Reshaping a nanobody against a VVA0879 family protein

A tryptophan sits in a loop of this VVA0879 family protein from Actinomycetes, directly after an aspartate and a few positions before a leucine and a phenylalanine. It marks a binding site made mostly of loops, where greasy and charged side chains lie close together. The binder was a 116-residue nanobody, and a script chose its mutations, always applying them to the best design so far, the baseline. All structures and outcomes here came from a prediction model, and real binding may differ.

Target: MTATTEPRTLTQAELIVEATDRFGADPLKWAFLCPSCGDIATGQDFREALAANPRKHRSGADLTASDIVGQECIGRTLGALLKGQGKYAGRGCDWAAYGLFAGPWTITLPEGRTMHAFPLAPAA

Starting nanobody: QVQLQESGGGLVQAGGSLRLSCAASGNTSNIHAMGWYRQAPGKEREFVAGISYRGPRYADSVKGRFTISRDNAKNTVYLQMNSLKPEDTAVYYCAAEEVDLVDLYWGQGTQVTVSS

Predicted complex (target, then binder):
């Protein structure tokens, strides 16, 4: 059995099957584990965080929960990306699976491209 | 509205050292992390090193040989590359992440070539 933070490579289809088996068919209930701070967040948690703390893509379009769940820690929406050296005391942290950070899972998309992700959380 | 300019690339013999610099200009007040990627011919661009308020982070292939640092007064990040190997040959790209954006800003790249 794979540890929650161990590196894994899955196809997108395998991820969907595993998430559905573990959490059910509603993607808003799929939970991911931050490999840096251990916070466990669902798509619904991100929808609520974004409603209170709106964020935008570089294009100007609103950032949605589906853009970031499983890709970054919820703390990035809740204020962990504080400018300067301030200590963040809220939920989550500044970690991400992309960019200048890393996630332990590699997801192979149908066309063969890969992306990185946070692990699915253990079953509740 | 953030511009990144790399410098310090060049040709070096294996075992040698180079120091790359990346200066950020424009509206830099919201940059919370900076770092480096590299791309060798025919390969995907890969992470090398990054630095944020949590400190530095490195790809496994460069740990112990490369050191990233940041001079906040100059909005500049540095990559000290020691014990260089031919497999370090690549175009090195500076990257920056803003607080409210998902995407990275990228520099134009600087060539590093390590001869055997």

Residues are numbered sequentially along each chain. At the start, the nanobody's CDR2 loop faced the target's D94, W95 and F101, its framework residues Y37 and F47 covered the target's G99 and L100, and its CDR3 loop reached the target's R58, R76 and Y98.

The first candidate combined R57D in CDR2 with V99L in CDR3, and computed binding went down sharply. The nanobody's R57 had rested against the target's W95, F101 and A102 and hydrogen-bonded to the backbone of L100 and F101, while its V99 touched the target's L81. The mutant had no reliable pose. A short, negative aspartate is plausibly a poor partner for aromatic rings, though the larger leucine may have contributed.

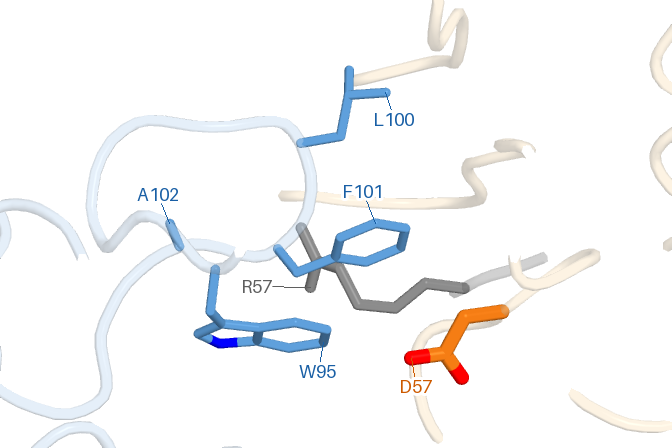
R57D near the target's W95, L100, F101 and A102, with the old side chain gray, the new one orange and target residues blue. Each close-up shows one of several predicted models, with close polar atoms joined by dashes; some don't hold up in repeat predictions, and the text doesn't count them.

With S52A in CDR2 and L104F in CDR3, the design underperformed in silico. The serine had only grazed the target's D94 and F101. The leucine had packed on the target's G99, with a backbone hydrogen bond to R58. A rigid ring might fit badly there, but no dependable pose emerged to check this.

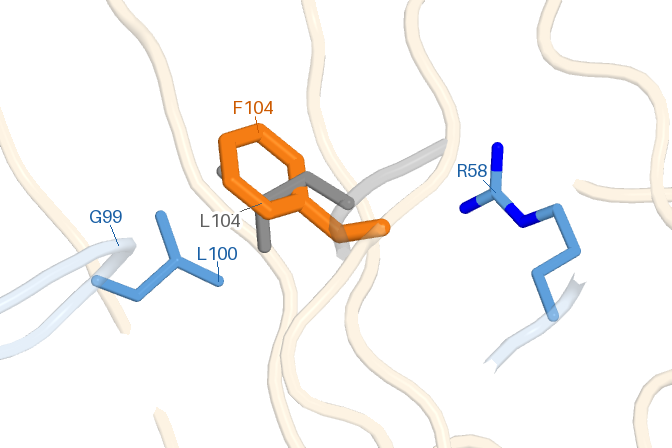
L104F laid onto the earlier design's pose, with the target's R58, G99 and L100.

Next came D100G and L101Y, neighbors in CDR3, and predicted affinity increased greatly. The aspartate had hardly reached the target's K56, whereas the glycine made a backbone hydrogen bond to R55. The leucine had touched the target's R58, and the tyrosine spread across K56, H57 and R58. The nanobody's Y105 also gained a hydrogen bond to R58, although its R54 stopped packing on the target's D94. Glycine's flexibility may have let the loop settle while the flat ring covered more surface. Both mutations entered the baseline.

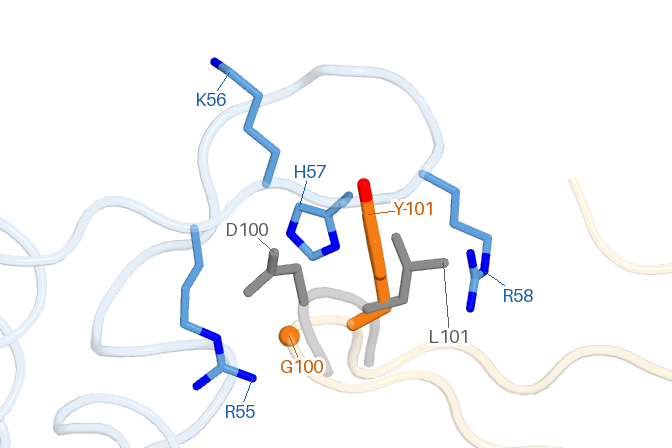
D100G and L101Y beside the target's R55, K56, H57 and R58.

A candidate carrying H32Y, Y53R and V102T, one in each CDR, outperformed that baseline in silico. In CDR1, Y32 kept the histidine's contacts with the target's L81 and F101 and added packing and a hydrogen bond to D94. R53 hydrogen-bonded to the backbone of the target's A80, where the tyrosine had lacked a steady partner. T102 stayed on the target's Y98 but let go of L63. Meanwhile the nanobody's D103 traded a backbone hydrogen bond to the target's R58 for a salt bridge. The added polar contacts may explain the gain, which cannot be assigned to any one mutation. All three were kept.

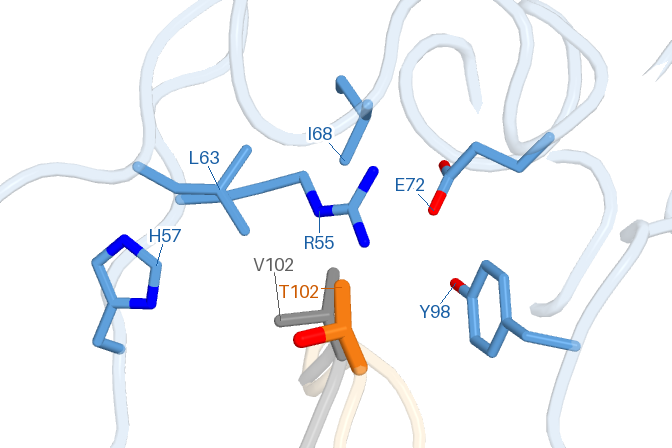
V102T among the target's R55, H57, L63, I68, E72 and Y98.

S29Y and G35A, both in CDR1, sent computed binding down steeply. Each replaced a faint contact with a fuller one: Y29 lay against the target's K83 with a backbone hydrogen bond, and A35 pressed on its L100. However, the nanobody's Y37 and L104 both lost hold of L100, and its E44 picked up the target's R113 and T114. Perhaps the added methyl crowded L100 and shifted the whole nanobody.

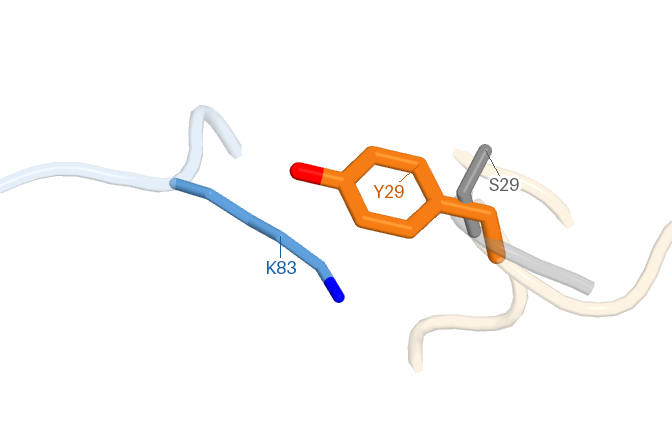
S29Y next to the target's K83.

Predicted affinity decreased greatly with Y32L, Y101F and L104D, and the complex could not be placed with confidence. Leucine could not supply Y32's hydrogen bond to the target's D94, phenylalanine removed the hydroxyl from the ring lying on its H57 and R58, and aspartate put a charge where L104 had covered its G99 and L100. Any of these could have been costly.

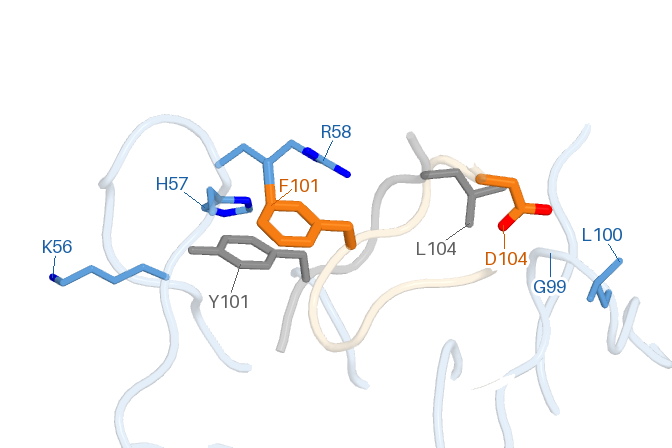
Y101F and L104D with the target's K56, H57, R58, G99 and L100.

The pairing of R54M in CDR2 and E97Y in CDR3 underperformed badly in silico. The nanobody's R54 had formed a salt bridge with the target's D94, hydrogen-bonded to S36 and leaned on W95. Its E97 had formed a salt bridge with the target's R76. Neutral replacements cannot make those charge pairs, which may be why the pose became uncertain.

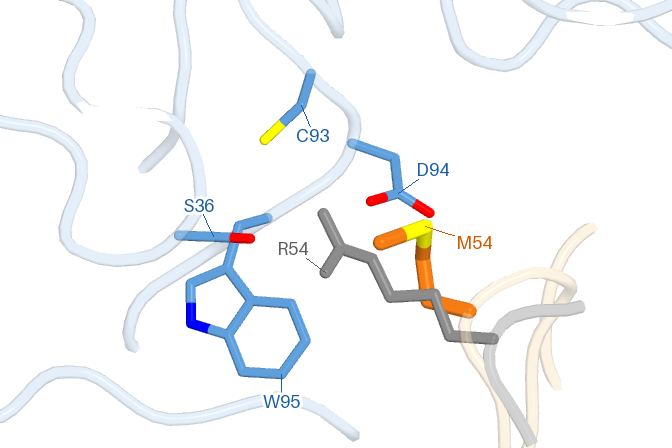
R54M near the target's S36, C93, D94 and W95.

When Y32N and Y101E were tried, computed binding went down a long way. No trustworthy pose remained once the rings covering the target's L81, D94 and F101 on one side, and H57 and R58 on the other, were gone. Glutamate might seem a natural match for a basic loop, but it did not rescue this combination.

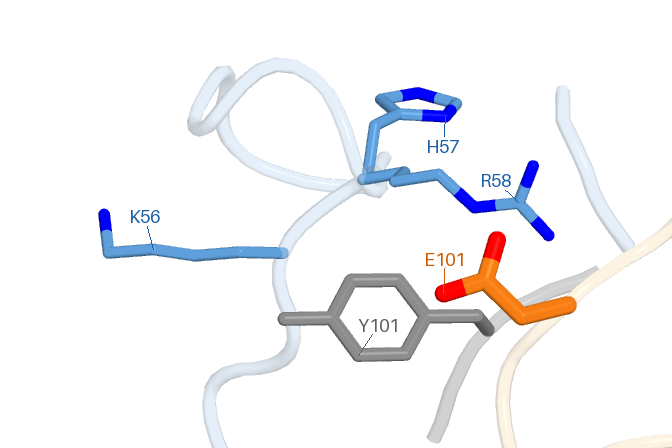
Y101E beside the target's K56, H57 and R58.

R57I with T102N brought a large decrease in predicted affinity. Isoleucine still packed on the target's W95 and F101 but gave up arginine's backbone hydrogen bonds and its contact with A102. Asparagine touched the target's Y98 as threonine had, and the nanobody's Y37 slipped off the target's L100. These contacts did not reveal which mutation was responsible.

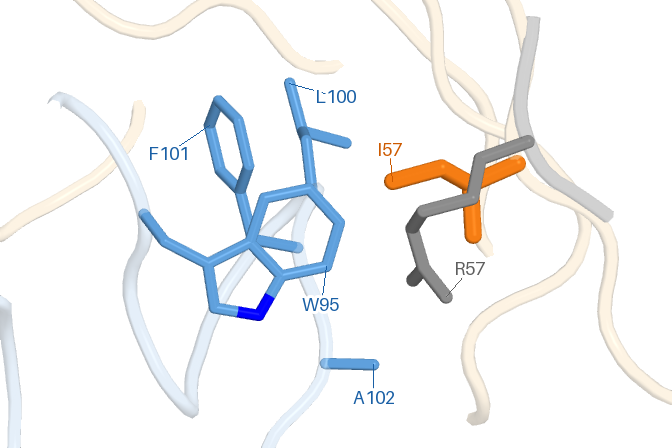
R57I with the target's W95, L100, F101 and A102.

S29M and R57V left computed binding essentially unchanged, and the baseline stayed. Methionine found no lasting contact where serine had brushed the target's K83. Valine, like isoleucine, kept the packing on the target's W95 and F101 without the hydrogen bonds. Those bonds therefore looked dispensable, and the previous drop may have come from T102N or from isoleucine's particular shape.

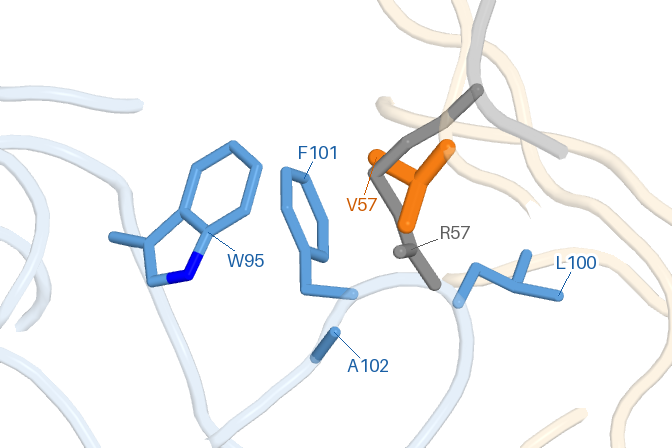
R57V with the target's W95, L100, F101 and A102.

Another candidate, A33L in CDR1 plus T102A, underperformed by a wide margin in silico and yielded no credible pose. The small A33 had fitted against the target's L100 and F101, where leucine may have been too bulky. Alanine at 102 also offered less surface to the target's Y98.

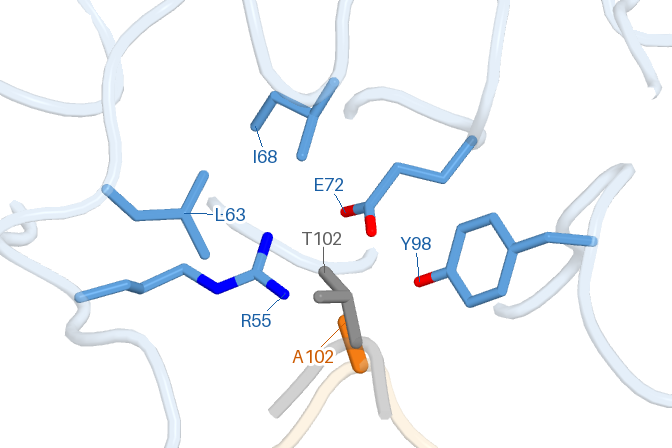
T102A among the target's R55, L63, I68, E72 and Y98.

G100D, Y101L and T102I together decreased predicted affinity heavily. The first two restored the starting residues, removing the glycine that bonded to the target's R55 and the ring on its H57 and R58. The third put a larger, nonpolar group by its Y98. The pose was unreliable, but the result agreed with the earlier gain from the glycine and tyrosine pair.

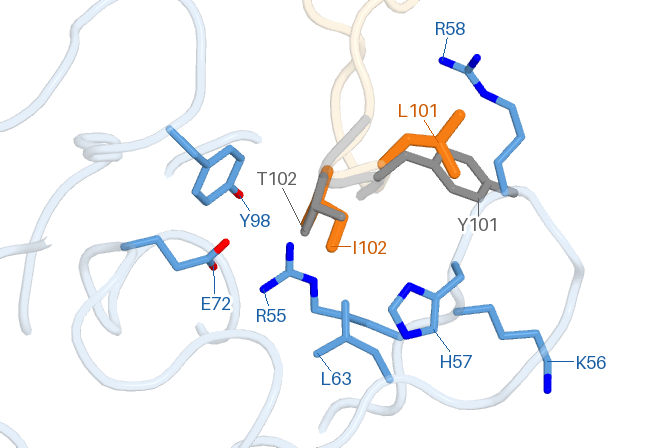
T102I and Y101L with the target's R55, K56, H57, R58, L63, E72 and Y98.

Computed binding went down markedly for A95M, E97Y and Y101Q in CDR3. Methionine added bulk where alanine had just reached the target's L100, tyrosine removed the charge paired with its R76, and glutamine replaced the ring on its H57 and R58. Without a convincing pose, these possible causes could not be separated.

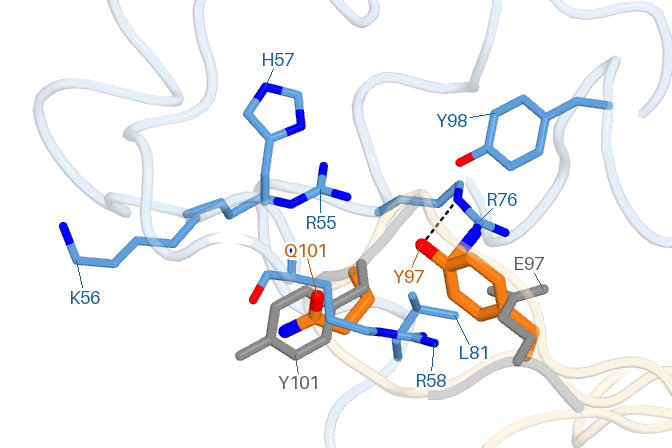
E97Y and Y101Q with the target's R55, K56, H57, R58, R76, L81 and Y98.

R54L and V99Y also greatly underperformed in silico, with no settled pose. Leucine, like methionine before it, could not reproduce arginine's polar bonds to the target's D94 and S36. Tyrosine may also have been too large for valine's place against the target's L81.

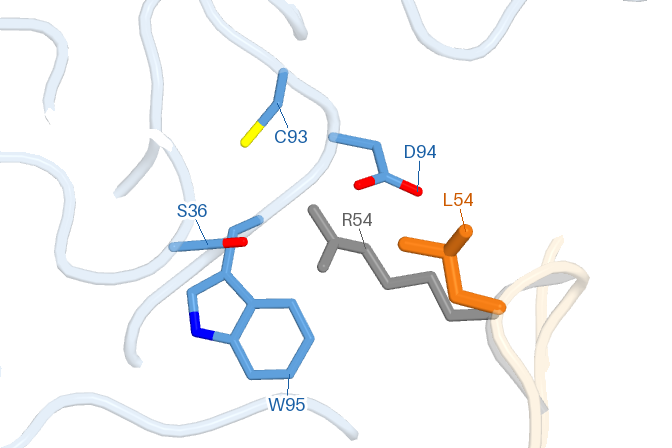
R54L laid onto the earlier design's pose, with the target's S36, C93, D94 and W95.

For R53K and T102Q, predicted affinity decreased steeply. Lysine kept the positive charge but scarcely touched the target's A80, suggesting that arginine's longer reach and broad hydrogen-bonding tip mattered. Glutamine stayed on the target's Y98 and added a hydrogen bond to the backbone of D67, while the nanobody's L104 came away from the target's L100. The new bond was evidently not enough.

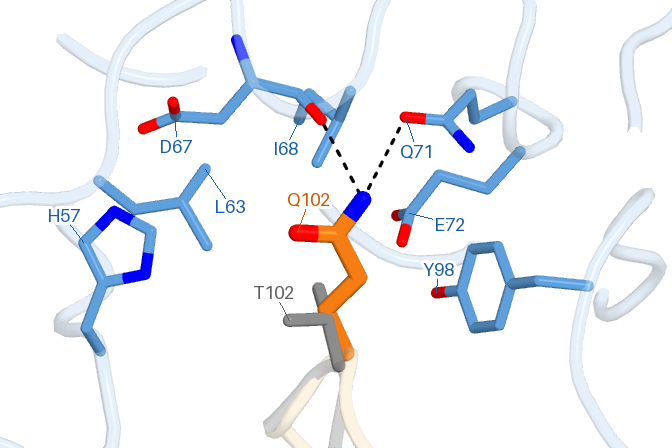
T102Q among the target's H57, L63, D67, I68, Q71, E72 and Y98.

With S52W in CDR2 and Y105W in CDR3, computed binding went up. The serine had by then been touching the target's F101, and tryptophan covered both W95 and F101 while hydrogen-bonding to D94. W105 still lay on the target's R58 but lacked the tyrosine's hydrogen bond. The nanobody's Y32, R54 and L104 lost packing on the target's F101, D94 and L100, respectively. W52 seems the likelier source of the gain, since its ring and NH suit this aromatic and acidic patch, but it was never tested alone. Both mutations were adopted.

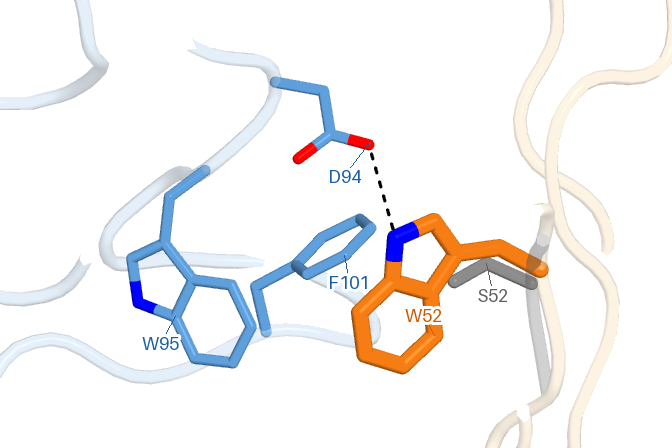
S52W against the target's D94, W95 and F101.

That candidate was the best overall, carrying H32Y, S52W, Y53R, D100G, L101Y, V102T and Y105W. Its interface was modelled with confidence, and it far outperformed the starting nanobody in silico.

Final nanobody: QVQLQESGGGLVQAGGSLRLSCAASGNTSNIYAMGWYRQAPGKEREFVAGIWRRGPRYADSVKGRFTISRDNAKNTVYLQMNSLKPEDTAVYYCAAEEVGYTDLWWGQGTQVTVSS

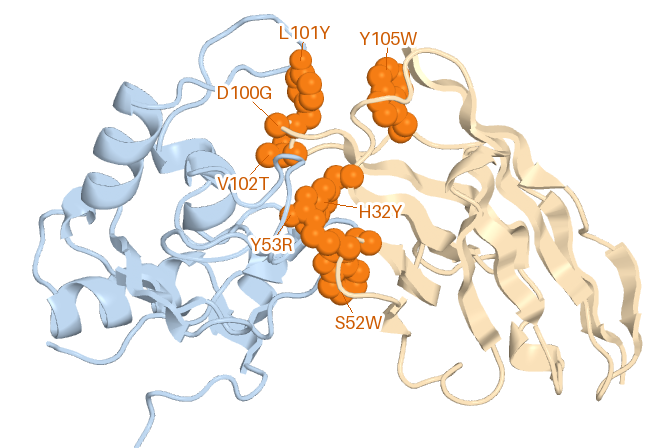
The final complex, with the target pale blue, the nanobody pale orange and side chains that differ from the start shown as orange spheres.

Since mutations always came in groups, the lessons for single positions are inferences. Around the target's D94, W95 and F101, the predictions favor aromatic hydrogen-bond donors at nanobody positions 32 and 52, arginine at 54 to pair with D94, and a side chain at 57 that packs on the rings, with arginine or valine apparently acceptable. Arginine at 53 suits the target's backbone from A80 to L82, and glutamate at 97 matches its R76.

Along the target's R55 to R58, they favor glycine at nanobody position 100, tyrosine at 101 and an aromatic at 105, with E98 and D103 balancing the charge of R58. Threonine at 102 sits against the target's Y98, while the nanobody's Y37, F47 and L104 cover the target's G99 and L100. The predictions argue against adding bulk at nanobody positions 33, 35, 95 and 99, neutralizing 54 or 97, and replacing the tyrosines at 32 and 101 or the leucine at 104.